Interviewer: The target is the bacterial transcriptional activator domain-containing protein from Streptomyces sp. 150FB.

Target sequence: MAHRAELRLHALESLSRAHREAGHFGRSLDAALLAVAGEPLRESARREAIDTYLAEGNTVEAVRHFVEFRRLLREDLGLPPRPRCAR

Starting binder: DEEEEEEEEELDAFSADMFIRILKYFAKNHPENIGRSAKKVVEQLKKLKKELEGDPDFPEEMLKVVDKFIKVFDEFAKDGNQGLAEILKEYEL

Co-folded model of the target and the binder:
């Protein structure tokens, strides 16, 4: 099961890249976001989504995905969230 | 404390890499209208910031990241591609 899931994620990333290079941004995003949903902490999947948003000119969504990914990575590394009042 | 600071430095280095990737991709794909495109991005990022501020659980550190993008795209609006190298130095590749 783990090997099949890894192959699926890799295939989704390759499909996303191919569609992006062909200018098919909707299909590119579909593939990338499926990979992100499969493993939200997978850098390569997140990068494919961000690249596609950038290619279609949707920079704000690229930034949103980057910020969300950074938040998830911080939580996974065990770093405590900084309270707003502690500044 | 030192282990926590090392992990934050690693996270910040990764974040800087992805931050720079977004900037380079934007500059590469908007060579003739980078200033006009950057101005639109600033407006959209300000709206995103307001949306995220409405979420009390959204960390302030992530709002600061949005602010960094706003600053950078304001500079693109003024200086175009020639400012990219100076921006990269300022945020420490």
């Amino acid at each position: 099961m783990a090997h099949r899931a890894e192959l699926r994620l890799h295939a989704l990333e390759s499909l996303s890249r191919a569609h992006r290079e062909a200018g098919h941004f909707g299909r590119s995003l579909d593939a990338a976001l499926l990979a992100v949903a499969g493993e939200p902490l997978r850098e390569s999947a997140r990068r494919e989504a961000i690249d596609t948003y950038l290619a279609e000119g949707n920079t704000v969504e690229a930034v949103r995905h980057f910020v969300e990914f950074r938040r998830l990575l911080r939580e996974d590394l065990g770093l405590p969230p900084r309270p707003r009042c502690a500044r | 404390d030192e282990e926590e600071e090392e992990e934050e430095e690693e996270l910040d280095a990764f974040s800087a890499d992805m931050f720079i990737r977004i900037l380079k991709y934007f500059a590469k794909n908007h060579p003739e209208n980078i200033g006009r495109s950057a101005k639109k991005v600033v407006e959209q990022l300000k709206k995103l910031k307001k949306e995220l501020e409405g979420d009390p659980d959204f960390p302030e550190e992530m709002l600061k990241v949005v602010d960094k993008f706003i600053k950078v795209f304001d500079e693109f609006a003024k200086d175009g591609n020639q400012g990219l190298a100076e921006i990269l130095k300022e945020y420490e590749l």

Designer: All structures and binding effects here are computed predictions, not experimental measurements.

Interviewer: What does E to D at position 4, in the binder's first helix, do?

Designer: Predicted binding stays about the same. E4 only grazes the target's L79 and P80, and the shorter D4 grazes L79, so little seems to be at stake.

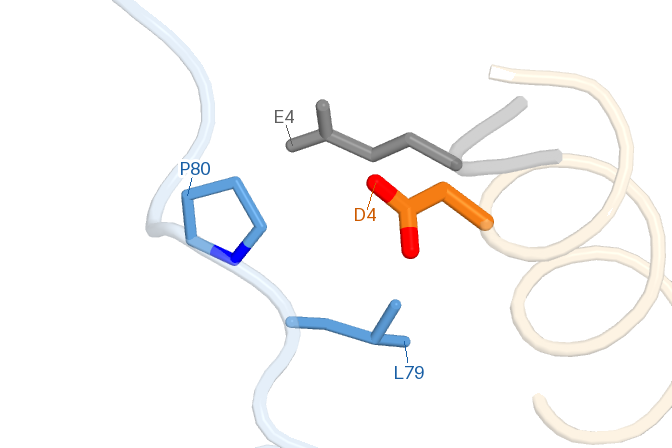
E to D at position 4 near target L79 and P80, with the old side chain gray, the new one orange and target residues blue. These views use one predicted model apiece and draw its polar contacts as dashes; some don't hold up in repeat predictions, and the text doesn't count them.

Interviewer: And E to M at position 60, in helix 4?

Designer: No real change in binding is predicted. E60 forms a salt bridge with target R87, while M60 rests against target R84. One contact may compensate for the other.

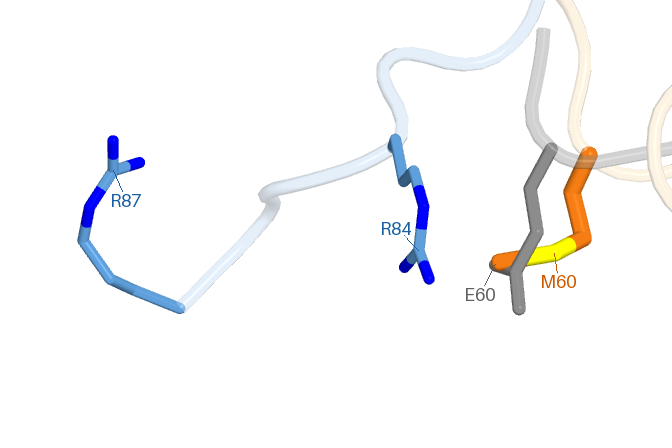
E to M at position 60, with target R84 and R87.

Interviewer: What about D to S at position 12, in the loop after helix 1?

Designer: It is predicted to leave binding essentially unchanged. D12 pairs with target R70, whereas S12 has no stable contact, so that salt bridge looks dispensable.

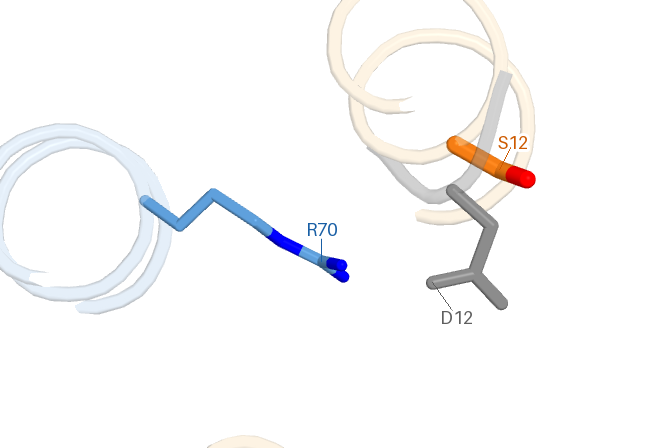
D to S at position 12, with target R70.

Interviewer: Next is E to D at position 8, in helix 1.

Designer: Expected binding holds steady. The shorter acid gives up salt bridges to target R74 and R82 and merely brushes L79. Such pairs may add little when water competes for the charges. The starting design remains the current lead.

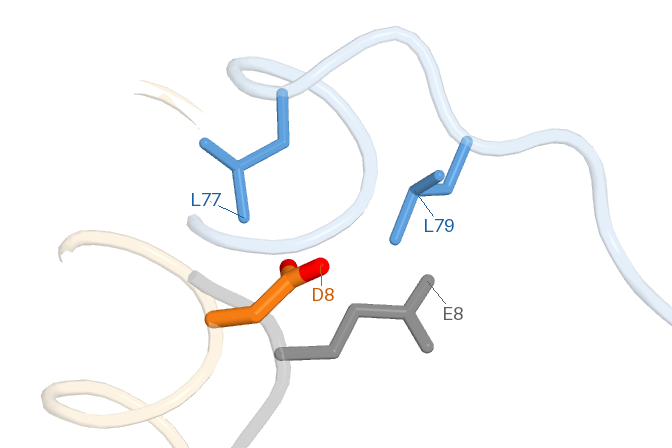
E to D at position 8, the old binder overlaid on the new pose, with target L77 and L79.

Interviewer: How does M to K at position 18, in helix 2, fare?

Designer: It is predicted to impair binding severely. M18 lies against target F66, and with lysine the complex cannot be placed reliably. A likely cause is the cost of putting a charge into a hydrophobic contact.

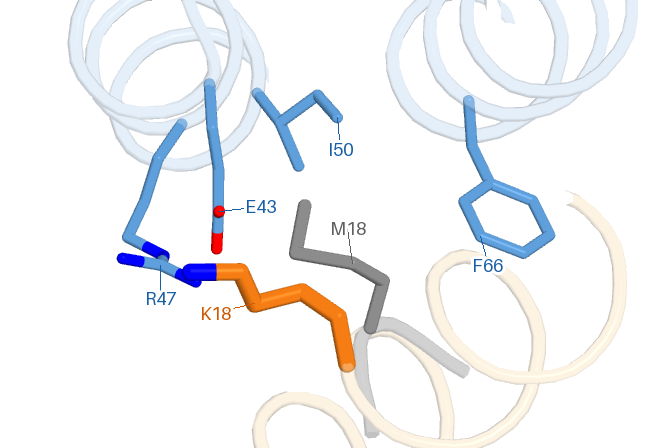
M to K at position 18, the variant overlaid on the earlier pose, with target E43, R47, I50 and F66.

Interviewer: And Q to L at position 44, in helix 3?

Designer: This mutation is predicted to impair binding greatly. Q44 sits against target V60, and the variant has no dependable binding arrangement. Leucine would seem to suit a valine neighbor, so the contacts don't explain it.

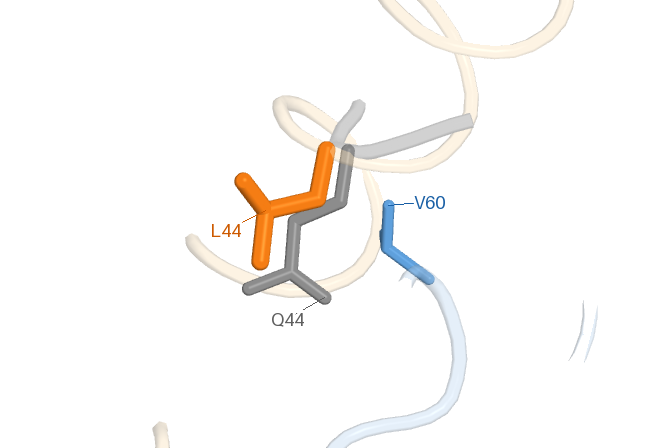
Q to L at position 44, with target V60.

Interviewer: What happens with E to Q at position 61, in helix 4?

Designer: It is predicted to improve binding and becomes the current lead. E61 forms salt bridges with target R74 and R82. Q61 gives these up but stays against R82 and hydrogen bonds to its backbone. Unlike a carboxylate, an amide can donate a hydrogen bond, which may suit this target loop.

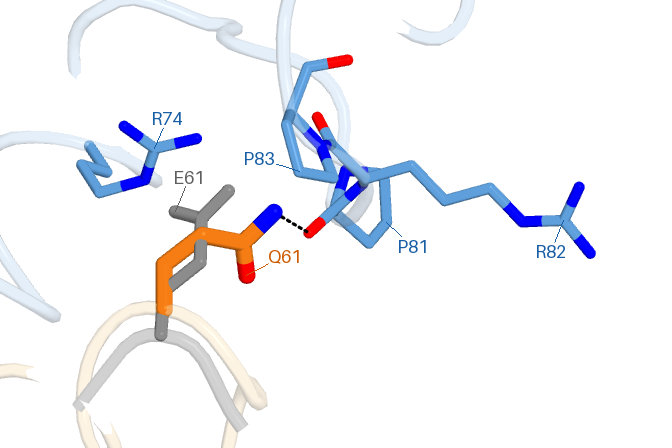
E to Q at position 61, with target R74, P81, R82 and P83.

Interviewer: Then F to R at position 19, in helix 2?

Designer: That is predicted to impair binding. F19 lightly touches target F66, while R19 brings a positive charge near target R70. Repulsion is a plausible cause, and the binder's Y25 also loses contact with target A55.

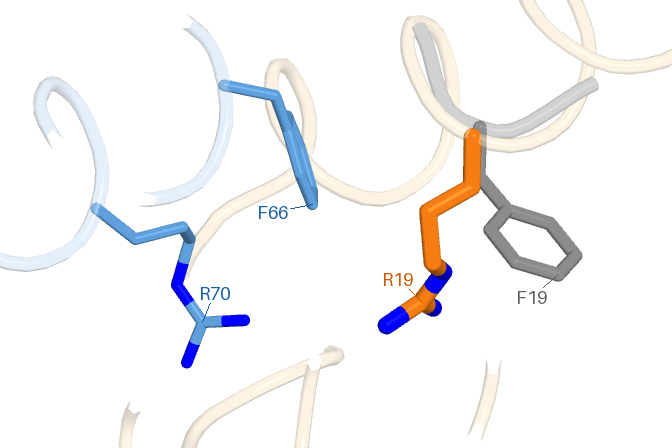
F to R at position 19, with target F66 and R70.

Interviewer: What about F to W at position 58, in the loop before helix 4?

Designer: The larger ring is predicted to impair binding. F58 lies against target V67 and R71, but W58 keeps only V67, and the binder's P59 loses R71 too. The extra bulk may shift the loop.

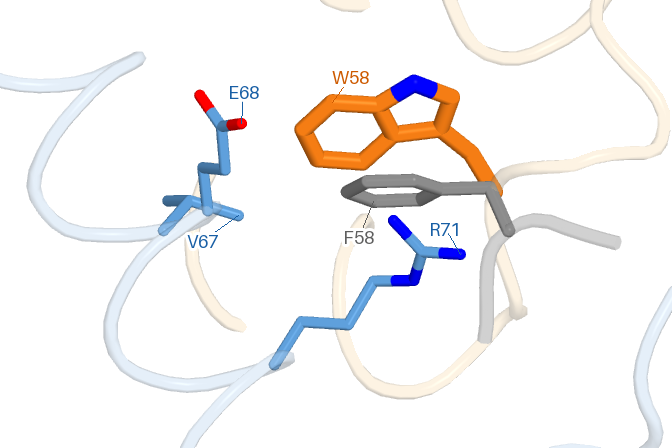
F to W at position 58, with target V67, E68 and R71.

Interviewer: And Q to Y at position 61?

Designer: Tyrosine is predicted to impair binding. It leans on target R74 and loses glutamine's packing and backbone hydrogen bond with R82. The ring apparently cannot stand in for the amide, so Q61 stays.

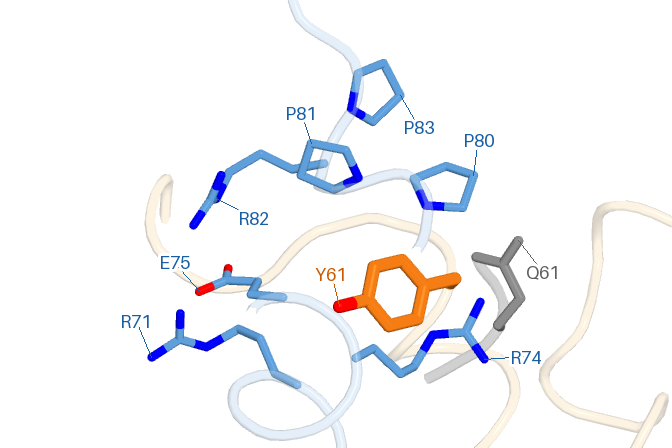
Q to Y at position 61, with target R71, R74, E75 and P80 to P83.

Interviewer: What does V to F at position 41, in helix 3, do?

Designer: It is predicted to impair binding sharply. V41 touches target T59, and F41 reaches V60 as well. However, the binder's F73 loses T59 and its I22 loses target F66. Despite new contacts elsewhere, the ring probably disturbs a snug fit.

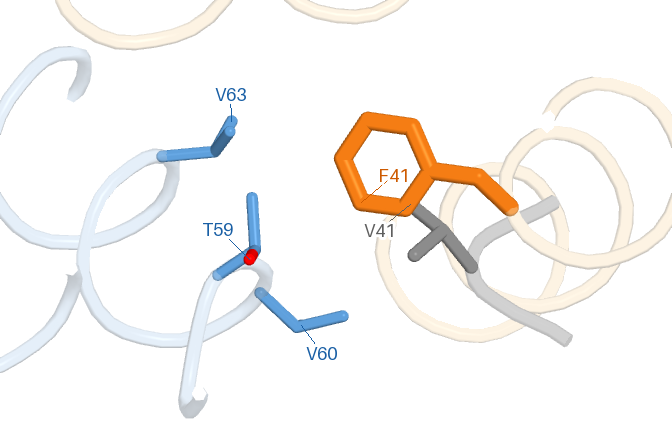
V to F at position 41, with target T59, V60 and V63.

Interviewer: How about V to Q at position 65, in helix 4?

Designer: This step is predicted to improve binding, and the current lead takes it on. V65 packs against target F66 and V67, while Q65 only skims them and R70. The binder's F14 gains contact with target R46. A polar group may suit the neighborhood of R70, but the contacts give no clear explanation.

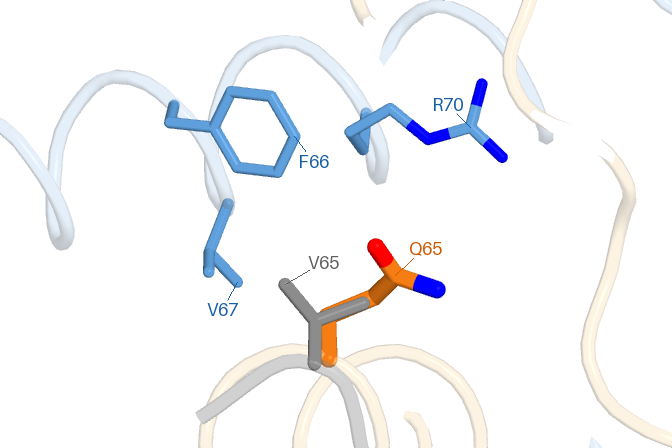
V to Q at position 65, with target F66, V67 and R70.

Interviewer: And M to E at position 62, in the same helix?

Designer: Glutamate is predicted to improve binding and joins Q61 and Q65 in the current lead. M62 lies against target V67, R70, R71 and R74. E62 keeps the R70 contact and forms salt bridges with R70 and R74, so an acid seems a better match for these arginines. The binder's L11 also settles against target L73 and R74, while its D12 stops pairing with R70.

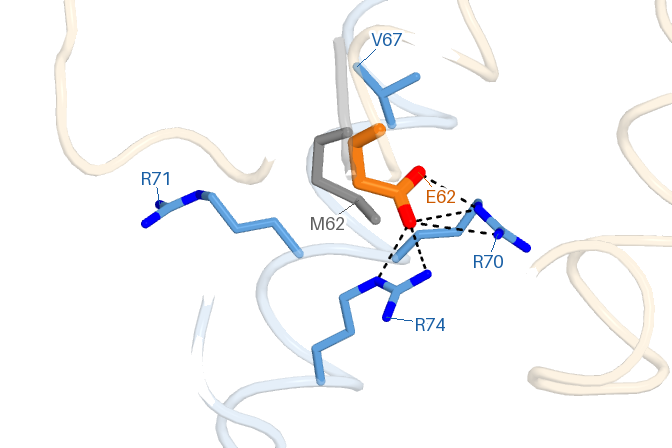
M to E at position 62, with target V67, R70, R71 and R74.

Interviewer: What comes of D to E at position 12?

Designer: It is predicted to impair binding. D12 now rests on target L73, despite the like charge of E43 nearby, whereas E12 just brushes R70. The binder's F14 also loses target R46. Since serine is tolerated in the starting design, the trouble may be the extra length.

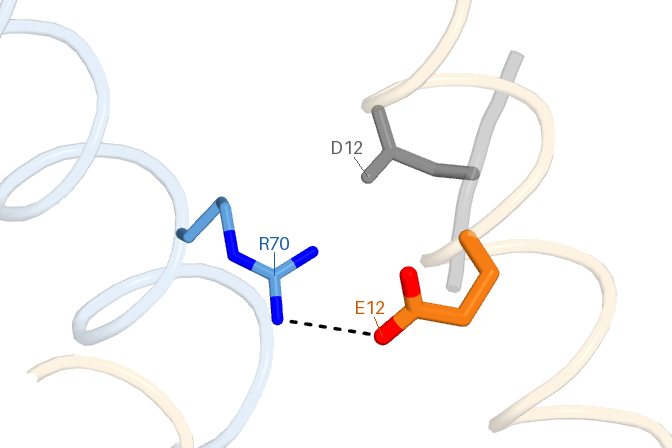
D to E at position 12, the old binder overlaid on the new pose, with target R70.

Interviewer: And R to H at position 21, in helix 2?

Designer: Histidine is predicted to impair binding. It removes a positive charge near target R47, but reduces the salt bridge with target D51 to a hydrogen bond. That ion pair may be worth more than the repulsion costs.

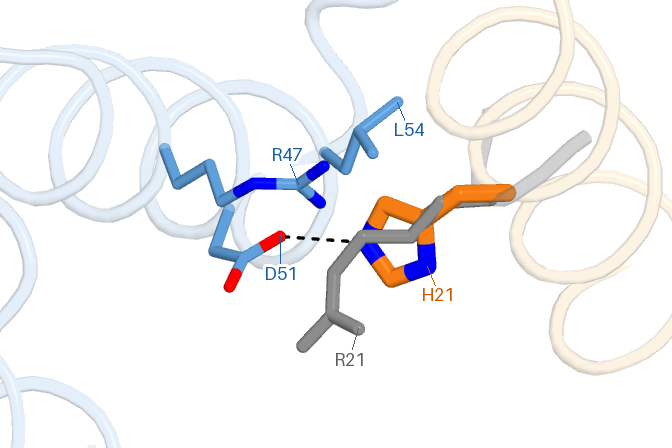
R to H at position 21, with target R47, D51 and L54.

Interviewer: What about N to K at position 29, further along helix 2?

Designer: This mutation is predicted to impair binding. N29 hardly touches target L54, while K29 hydrogen bonds to the backbone of A55 and meets G57. Meanwhile the binder's D12 and F14 lose target L73 and R46, so reaching further here may unsettle the other end of the helix.

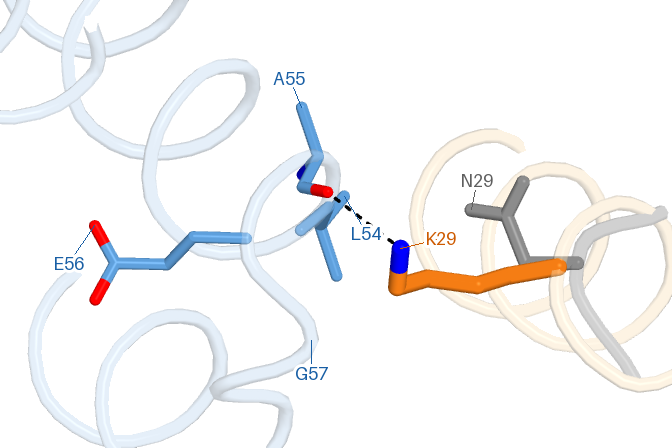
N to K at position 29, with target L54, A55, E56 and G57.

Interviewer: And H to F at position 30, in the adjoining loop?

Designer: The swap is predicted to impair binding. H30 has no lasting target contact, and F30 only grazes G57. The same contacts with target L73 and R46 disappear, though the reason is unclear.

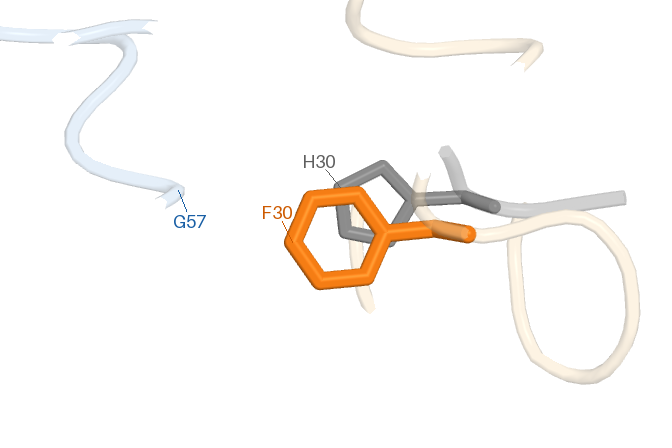
H to F at position 30, with target G57.

Interviewer: What does Q to E at position 61 do?

Designer: Restoring the acid is predicted to impair binding, so the current lead stands. Q61 now packs against target R74 and R82, while E61 keeps only R74 and forms no salt bridge. With the binder's E62 already paired to R74, a neighboring acid may have little to offer.

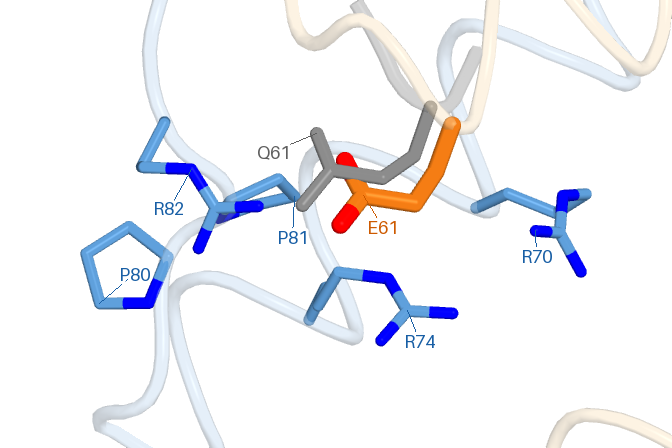
Q to E at position 61, with target R70, R74, P80, P81 and R82.

Interviewer: Which design is best overall?

Designer: The one with E to Q at position 61, M to E at position 62 and V to Q at position 65. It is predicted to bind far better than the start, and its interface is modelled with confidence.

Final binder: DEEEEEEEEELDAFSADMFIRILKYFAKNHPENIGRSAKKVVEQLKKLKKELEGDPDFPEQELKQVDKFIKVFDEFAKDGNQGLAEILKEYEL

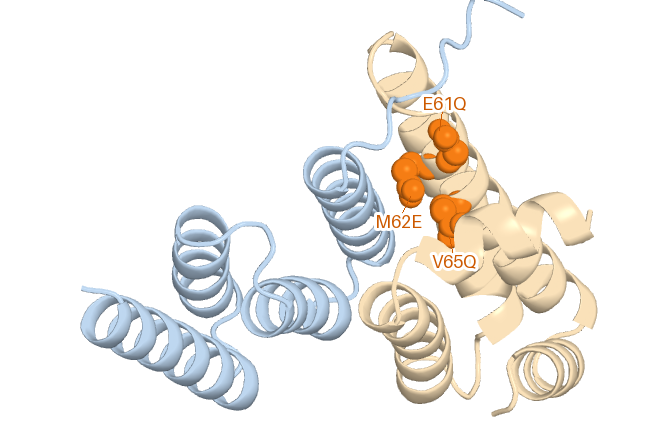
The final complex, target pale blue and binder pale orange, with side chains that differ from the start as orange spheres.

Interviewer: So what does this target want from a binder?

Designer: The predictions favor a closely fitted hydrophobic center. Binder M18, F19, I22 and F69 gather around target F66, while V41, L45, L48 and F73 cover target T59, V60 and V63. Positive charges at binder positions 18 and 19 are disfavored, as are larger rings at 41 and 58 and leucine in place of Q44.

Around that center, they favor carefully placed polar groups: an acid at binder position 62 for target R70 and R74, neutral glutamines at 61 and 65, and arginine at 21 for target D51. Binder positions 4, 8 and 60 tolerate the substitutions tried, while glutamate at 12, lysine at 29 and phenylalanine at 30 are best avoided. An added contact or salt bridge is not enough on its own, and its predicted value seems to depend on how well the rest of the interface stays seated.